Student: The surface this antibody Fv covers is a mostly helical patch, with a neighbouring loop and a little strand, on a metal-binding protein from Moritella.

The target, possibly one domain of the protein, is: MTESIHGREIVALLAAQSQGMKEAELLNLIGKQFPQDLFHTCKIKGMDKAQILANMMTKGRIVEKNSVLVAETSCGCKNK

The starting design is: VH: EVQLVESGGGLIQPGGSLRLSCAASGLTFGVYLMSWVRQAPGKGLEWVSVIITELQIYYADSVKGRFTISRDNSKNTLYLQMNSLRAEDTAVYYCARLRGGLDSWGQGTLVTVSS VL: DIQMTQSPSSLSASVGDRVTITCQASQDNIEILNWYQQKPGKAPKLLIYDTDNLQTGVPSRFSGSGSGTDFTFTISSLQPEDIATYYCQQSNGNVSTFGQGTRLEIK

The two are predicted to dock like this:
């Protein structure tokens, strides 16, 4: 069965890119890294890569700065 | 501080088109995460659309195919193109910034769709 | 499509009362649940975001809680200025819906 990837993995993938990424480049990287194109959060299942990216941006885990997307590693991180 | 000012509302006949504008200003301006919300007179709030990025745009089913959200970064302006308008589209239209929730709202602009 | 049902649709309470408003989702597919206050002739104001986070500048008498499909908004001690209509809003991070609203009046 296809394994679903938690949205935190998308945040971590972006965090590894020291200079951030343009959205199209990030979506391409996500597609290469997670070809199953199936993502979830603690609350929602069954998202594709575009939907999980939108979810992470709406939650503030990924933000736009200087025309690139960057991970916001400190945002909402009460689960240590 | 963020200030949002809607414009472009008015009276239009069914089947007509209008383009709403939302001019944004403030020290912390983010163009990507913006939303349109409407409220028919005497009724509750209805979410209409969100633009998260140029590629991540979502609509309520009631307006999908008829309304188009867009933005012009050079003008710090959000737009809502409304086509094939119906009487049930009559509402005050608000633009709002999305940051966790809709934390800044404009004053609204009234759209009336009537013969 | 997720429907949000608020209860009650309207209520009257006295100054100092604890007021509770609930919001129930048709499906357990909610990422974010927010609460808004709207006074007549004004734009809505965000009070609570992401279930239980108090928006900056909002009095501490307002609070939120819940999970899954059931969410609660509470005013611990009702004040005269709290007369308004209150709305919940769900988001899956993409699309969103509002509850139908709860009109709150002071007795």
């Amino acid at each position: 069965m296809t394994e679903s990837i938690h949205g935190r993995e998308i945040v971590a993938l972006l965090a590894a890119q020291s200079q951030g990424m343009k959205e199209a480049e990030l979506l391409n990287l996500i597609g290469k890294q997670f070809p199953q194109d199936l993502f979830h959060t603690c609350k929602i299942k069954g998202m594709d890569k575009a939907q999980i990216l939108a979810n992470m941006m709406t939650k503030g885990r990924i933000v736009e700065k200087n025309s690139v997307l960057v991970a916001e590693t400190s945002c909402g991180c009460k689960n240590k | 501080e963020v200030q949002l000012v809607e414009s472009g509302g008015g009276l239009i006949q069914p089947g007509g088109s209008l383009r709403l504008s939302c001019a944004a200003s403030g020290l912390t301006f983010g163009v990507y995460l913006m939303s349109w919300v409407r409220q028919a007179p005497g009724k509750g709030l209805e979410w209409v659309s969100v633009i998260i990025t140029e590629l991540q745009i979502y609509y309520a089913d009631s307006v999908k195919g008829r309304f188009t959200i867009s933005r012009d970064n050079s003008k710090n302006t959000l737009y809502l193109q409304m086509n094939s308008l119906r009487a049930e589209d009559t509402a005050v239209y608000y633009c709002a910034r999305l940051r966790g929730g809709l934390d800044s709202w404009g004053q609204g602009t009234l759209v009336t769709v009537s013969s | 499509d997720i429907q949000m049902t608020q209860s009650p649709s309207s209520l009257s309470a006295s100054v100092g009362d604890r007021v509770t408003i609930t919001c129930q989702a048709s499906q357990d597919n909610i990422e974010i649940l927010n609460w808004y206050q709207q006074k007549p002739g004004k734009a809505p104001k965000l009070l609570i975001y992401d279930t239980d986070n108090l928006q900056t500048g909002v009095p501490s008498r307002f609070s939120g809680s819940g999970s899954g499909t059931d969410f609660t908004f509470t005013i611990s001690s009702l004040q005269p200025e709290d007369i308004a209509t209150y709305y919940c809003q769900q988001s899956n991070g993409n699309v969103s819906t509002f509850g139908q609203g709860t009109r709150l009046e002071i007795k």

How do they meet?

Tutor: The structures and binding effects here all come from computation, so none is a laboratory result. Numbering is sequential along each chain; binder residues carry VH or VL, and the rest are the target's. CDR-H2 lies against Glu23, Ala54 and Met57, while the VL loops face Lys43, Ile44, Asn55, Thr58 and Lys59.

Student: What happens on changing VH isoleucine 52 to leucine?

Tutor: The mutant is predicted to bind far worse. VH Ile52, in CDR-H2, rests against Ala54 and Met57. Leucine is the same size but branches differently, so shape may matter, though the mutant cannot be placed reliably enough to tell.

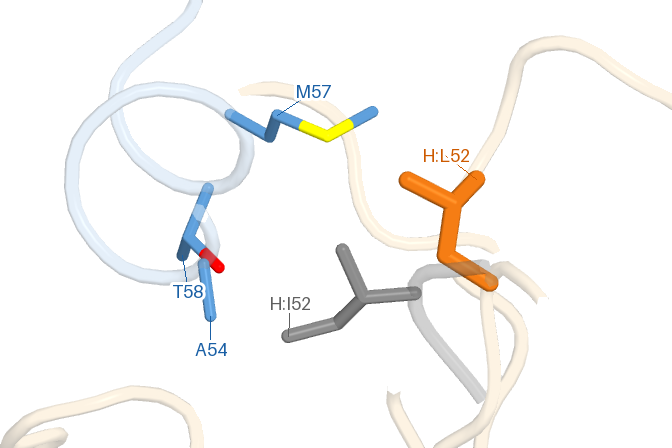
VH isoleucine 52 to leucine, overlaid on the earlier pose, with the old side chain gray, the new one orange, and target Ala54, Met57 and Thr58 blue. Each close-up shows one of several predicted models, with close polar atoms joined by dashes; the text goes by what most predictions agree on, which may be fewer bonds.

Student: And VL glutamate 31 to aspartate?

Tutor: It is predicted to bind worse. This CDR-L1 glutamate hydrogen-bonds to Thr41 and Asn55 and forms a salt bridge with Lys59. Aspartate keeps the charge with less reach, but its pose is too uncertain to show what is lost.

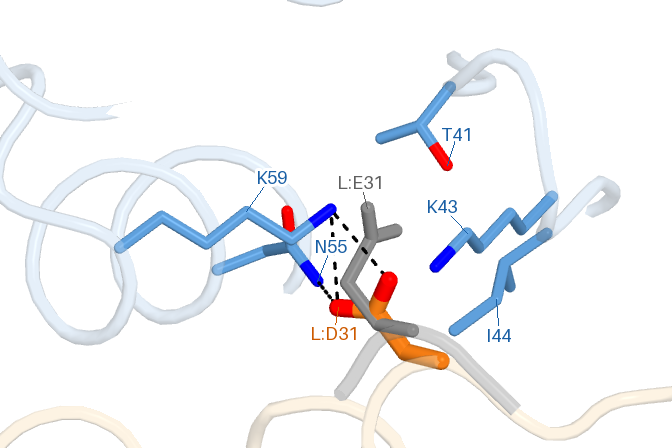
VL glutamate 31 to aspartate, with target Thr41, Asn55 and Lys59.

Student: What about VH isoleucine 52 to valine?

Tutor: This mutant is also predicted to bind worse, so the starting sequence remains the working design. Valine offers Ala54 and Met57 one carbon less, a plausible cost, although there is no dependable structure to confirm it.

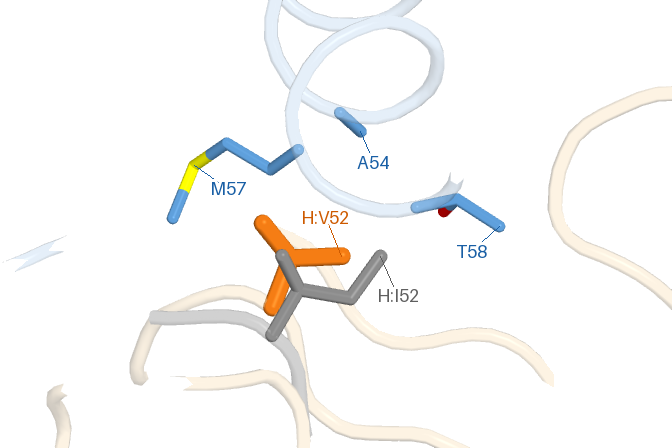
VH isoleucine 52 to valine, beside target Ala54, Met57 and Thr58.

Student: Suppose VL isoleucine 30 goes to valine and VL threonine 51 to aspartate.

Tutor: The double mutant is predicted to bind better and becomes the working design. VL position 30, in CDR-L1, only grazes Lys43 and Ile44 either way. In CDR-L2, VL Thr51 has no stable partner, whereas the aspartate forms a salt bridge with Lys43, and neighbouring VL Asp50 gains one with Lys59. Charge pairing is the likelier cause, but this comparison cannot separate the mutations.

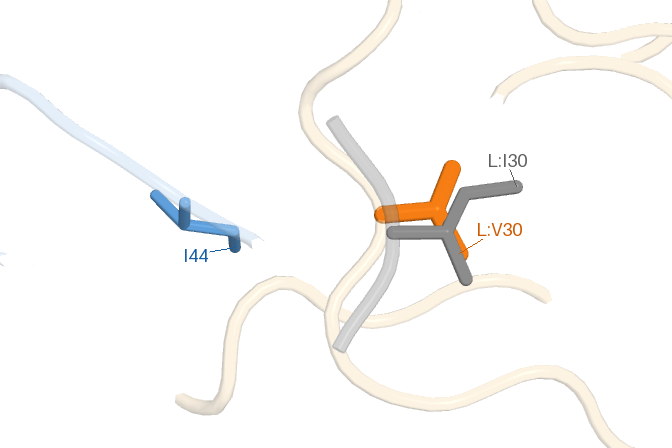
VL isoleucine 30 to valine, near target Ile44.

Student: On that background, what does VL glutamate 31 to aspartate do?

Tutor: Predicted binding is about the same, and glutamate stays. Aspartate preserves the bonds to Thr41, Asn55 and Lys59 but packs against neither of the latter two. Elsewhere, VL Asp50 loses Lys59, and Thr58 trades its bond with VL Gly93 for one with VH Gly100. The cost of the shorter acid apparently depends on its surroundings.

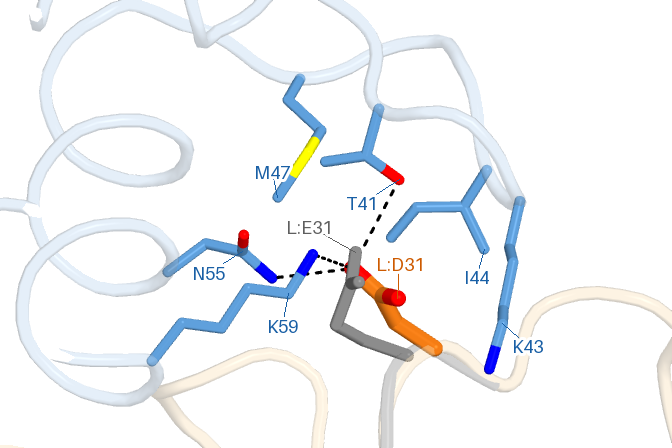
VL glutamate 31 to aspartate, among target Thr41, Lys43, Ile44, Asn55 and Lys59.

Student: How does VL glycine 93 to arginine fare?

Tutor: It is predicted to bind far worse. The glycine's backbone, in CDR-L3, hydrogen-bonds to Thr58. Arginine reaches the backbone of Lys45 instead, and both VL Glu31 and VL Asn92 lose their bonds to Asn55. A large side chain probably unseats the loop from the helix.

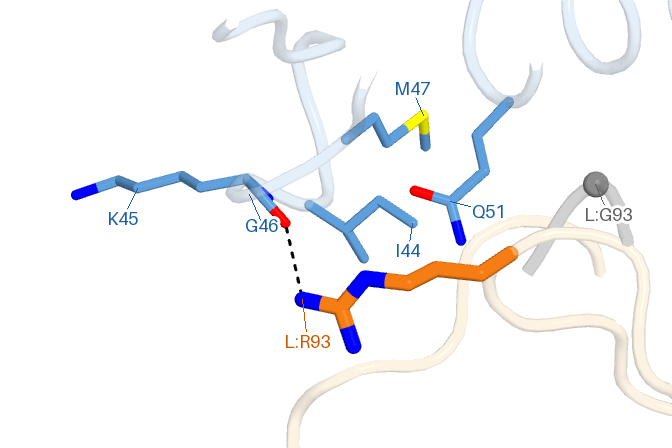
VL glycine 93 to arginine, with the old binder overlaid on the new pose, near target Lys45, Met47 and Gln51.

Student: And VH arginine 99 to tyrosine?

Tutor: The prediction hardly moves, so arginine is retained. Although the position is in CDR-H3, neither side chain holds a lasting contact with the target.

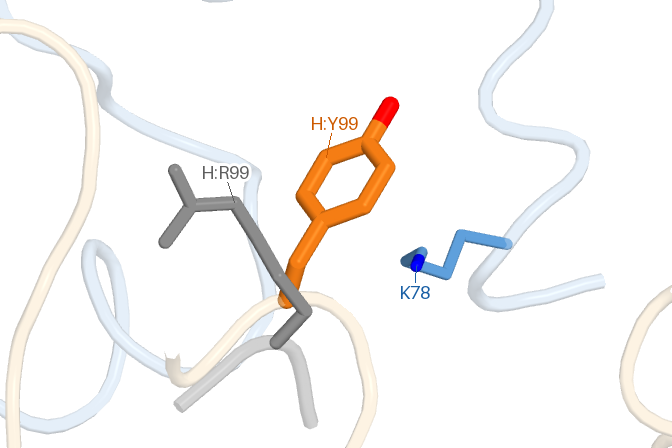
VH arginine 99 to tyrosine, with target Lys78.

Student: What comes of VL asparagine 94 to serine?

Tutor: With serine the Fv is predicted to bind better, and the mutation joins the working design. The CDR-L3 asparagine lies against Gln51 and bonds to its backbone, while serine merely brushes Ala54. VH Gln56 also loses touch with Ala54, so the contacts do not explain the gain.

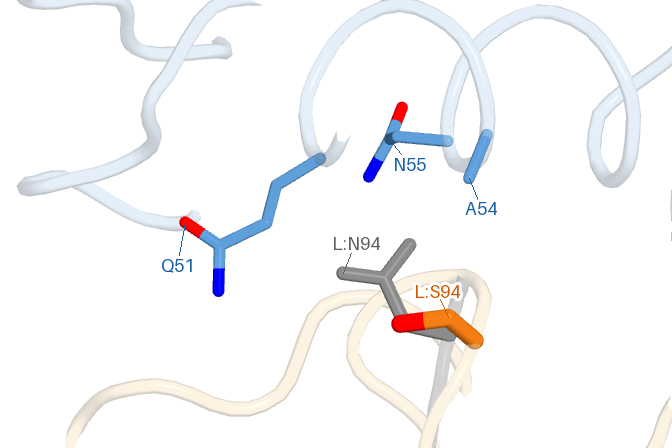
VL asparagine 94 to serine, beside target Gln51, Ala54 and Asn55.

Student: What about VH isoleucine 52 to phenylalanine together with VL threonine 56 to aspartate?

Tutor: That combination is predicted to bind far worse. Phenylalanine still meets Ala54 and Met57, and VL position 56, in CDR-L2, has no regular partner before or after. Across the interface, VL Asn29 loses a hydrogen bond to the Lys45 backbone. The bulky ring may shift the binder, but either mutation could be responsible.

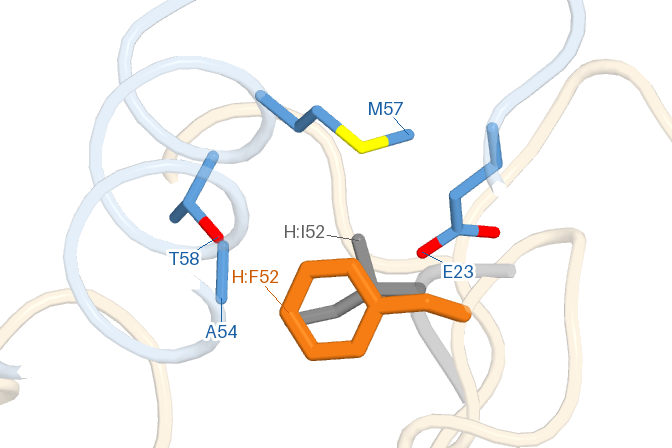
VH isoleucine 52 to phenylalanine, with target Glu23, Ala54, Met57 and Thr58.

Student: And if VL asparagine 92 goes to lysine?

Tutor: Then the Fv is predicted to bind much worse. The backbone bond from this CDR-L3 position to Asn55 disappears, and lysine finds no replacement. CDR-L1 suffers too: VL Asn29 loses Ile44 and Lys45, and VL Glu31 its bond to Thr41. A long, positive side chain may be unwelcome beside this lysine-rich surface.

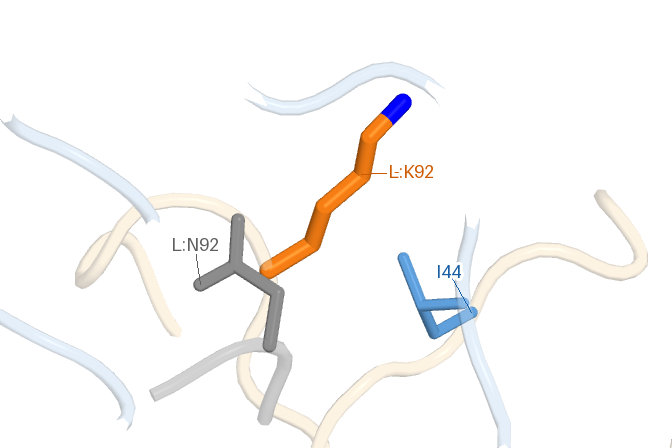
VL asparagine 92 to lysine, near target Ile44.

Student: How about VH arginine 99 to lysine plus VL glycine 93 to histidine?

Tutor: This mutant is predicted to bind far worse as well. VH position 99 still makes no steady contact. Histidine leans on Met47 and Gln51, but the CDR-L3 backbone bonds to Thr58 and Asn55 go, as does the bridge from VL Asp50 to Lys59. The resemblance to VL Arg93 points to losing the glycine, though histidine is not tested alone.

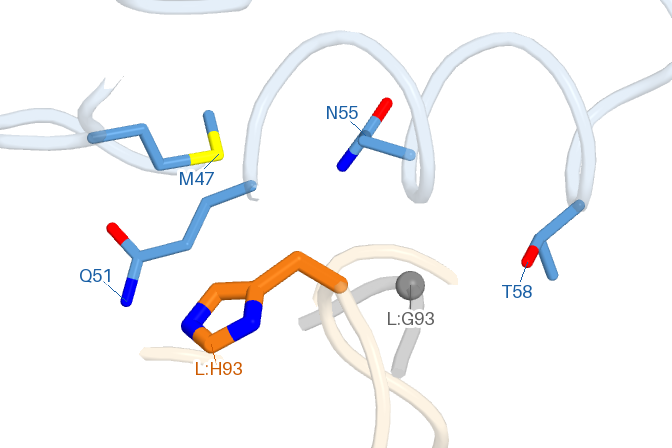
VL glycine 93 to histidine, among target Met47, Gln51, Asn55 and Thr58.

Student: What does VL tyrosine 49 to phenylalanine do?

Tutor: Predicted binding is essentially unchanged, and tyrosine stays. Neither ring at this framework position consistently touches the target, so the hydroxyl seems to contribute little.

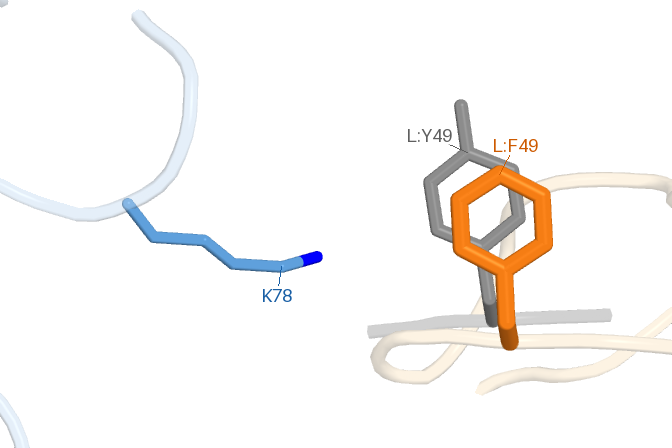
VL tyrosine 49 to phenylalanine, with target Lys78.

Student: And VL aspartate 51 to histidine?

Tutor: The histidine version is predicted to bind worse. It touches Lys43 and hydrogen-bonds to it, but the salt bridge is gone, along with CDR-L1 bonds to Lys43 and Lys45. A mostly neutral ring appears to be a poor substitute for a negative charge.

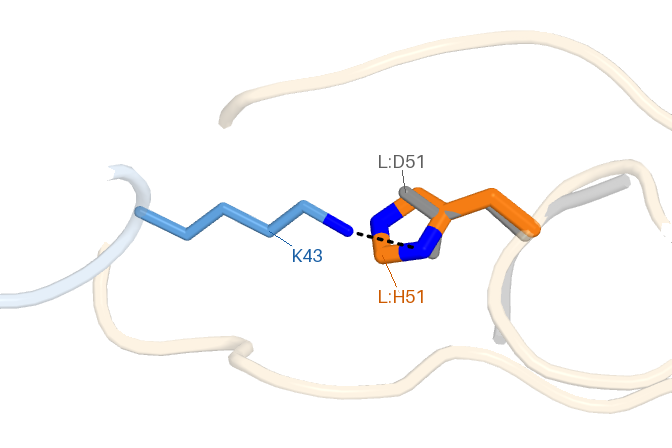
VL aspartate 51 to histidine, beside target Lys43.

Student: What follows from VH leucine 55 to arginine?

Tutor: It is predicted to bind about equally well, so leucine remains. Both residues lie against Glu23 and Ala24 from CDR-H2. Arginine forms no salt bridge with Glu23, and its hydrocarbon stem may simply stand in for leucine.

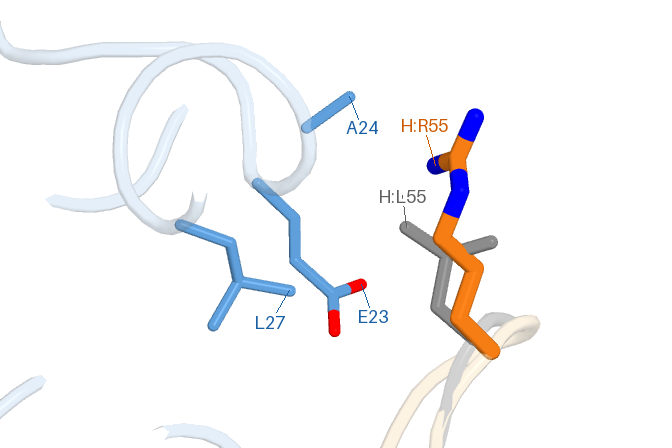
VH leucine 55 to arginine, near target Glu23, Ala24 and Leu27.

Student: How does VH isoleucine 52 to valine behave in the present working design?

Tutor: Again it is predicted to bind worse. Valine keeps Met57 but no longer reaches Ala54, and CDR-L1 gives up contacts with Ile44 and Lys45. Taken with leucine and, less cleanly, phenylalanine, this suggests the site needs both the size and the branching of isoleucine.

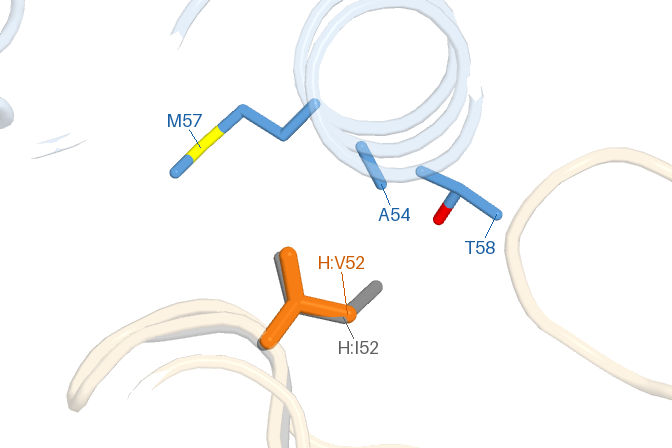
VH isoleucine 52 to valine, with target Ala54, Met57 and Thr58.

Student: And VL aspartate 51 to serine?

Tutor: That mutant is predicted to bind worse. Serine loses the Lys43 salt bridge and gains nothing, while other contacts hold. This is cleaner evidence that the negative charge matters here.

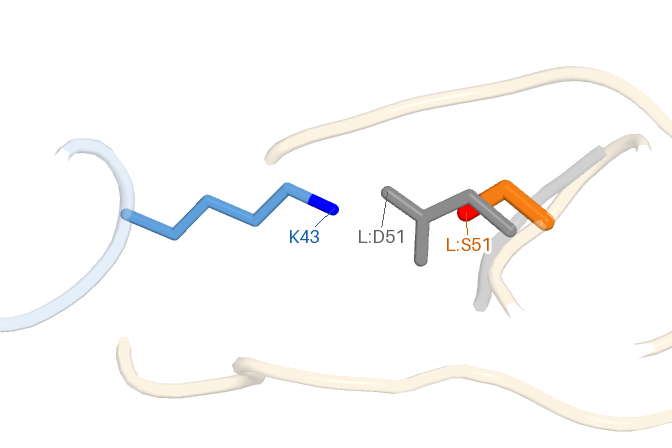
VL aspartate 51 to serine, near target Lys43.

Student: Suppose VH glutamine 56 goes to arginine and VH leucine 98 to isoleucine.

Tutor: Together they leave predicted binding about level, and neither is kept. In CDR-H2, glutamine hydrogen-bonds to Glu23 and the Ala50 backbone, whereas arginine forms a salt bridge with Glu23 and touches Ala54. In CDR-H3, isoleucine drops leucine's contact with Thr58. Gains and losses may cancel, but the separate effects are unknown.

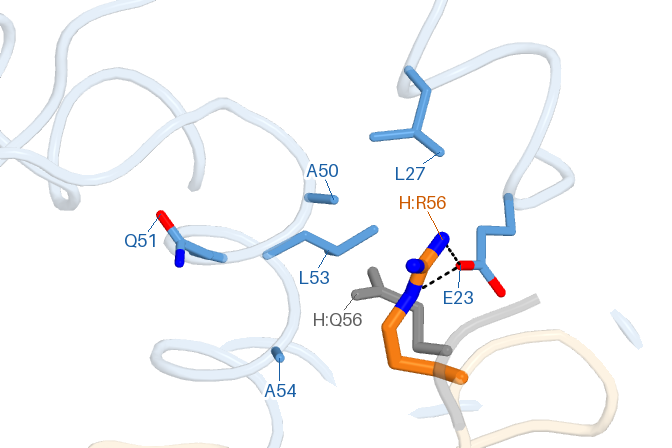
VH glutamine 56 to arginine, with target Glu23, Ala50 and Ala54.

Student: What about VH glutamine 56 to leucine?

Tutor: The leucine mutant is predicted to bind better and becomes the working design. It gives up both hydrogen bonds but settles against Ala50, Leu53 and Ala54. Covering this nonpolar helix face probably pays more than polar bonds that compete with water.

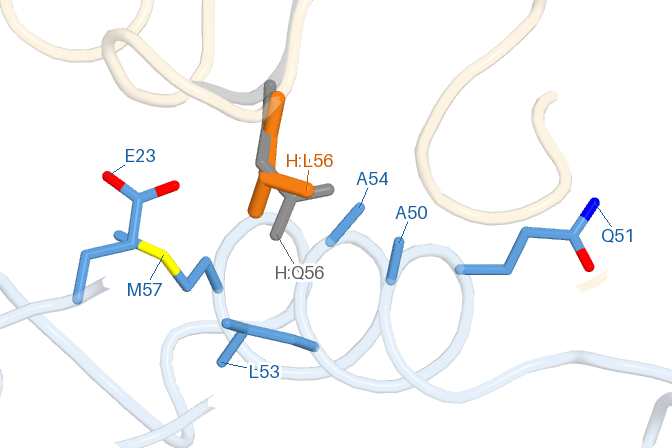
VH glutamine 56 to leucine, among target Glu23, Ala50, Leu53 and Ala54.

Student: Which design is best overall?

Tutor: This one, which is predicted to bind far better than the start, with a confidently modelled interface. It carries VH Leu56 with VL Val30, VL Asp51 and VL Ser94.

Its sequence is: VH: EVQLVESGGGLIQPGGSLRLSCAASGLTFGVYLMSWVRQAPGKGLEWVSVIITELLIYYADSVKGRFTISRDNSKNTLYLQMNSLRAEDTAVYYCARLRGGLDSWGQGTLVTVSS VL: DIQMTQSPSSLSASVGDRVTITCQASQDNVEILNWYQQKPGKAPKLLIYDDDNLQTGVPSRFSGSGSGTDFTFTISSLQPEDIATYYCQQSNGSVSTFGQGTRLEIK

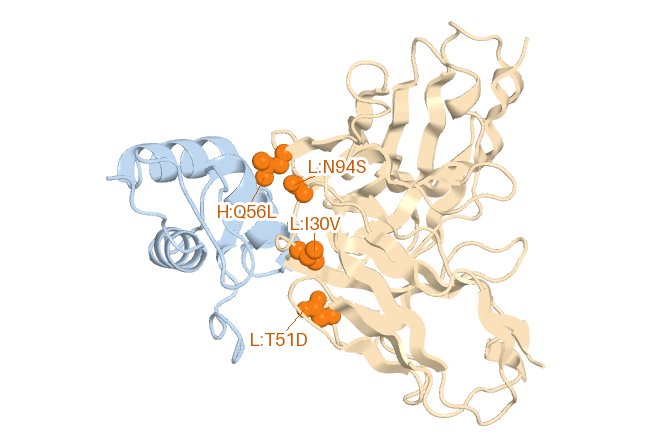
The whole final complex, with the target pale blue, the binder pale orange and the side chains that differ from the start as orange spheres.

Student: So what does this target want from a binder?

Tutor: The predictions favor well-fitted aliphatic side chains over Ala50, Leu53, Ala54 and Met57, specifically VH Ile52 and VH Leu56, with VH Thr53 bonding to Glu23 alongside. Toward Lys43 and Lys59 they favor acids: VL Glu31, VL Asp50 and VL Asp51. Between those patches, VL Asn92 and VL Gly93 bring their backbone to Asn55 and Thr58, and serine is preferred to asparagine at VL position 94.

They argue against reshaping VH Ile52, removing the charge of VL Asp51, or putting large or positive side chains at VL positions 92 and 93. The substitutions at VH positions 55 and 99 and VL position 49 make little predicted difference.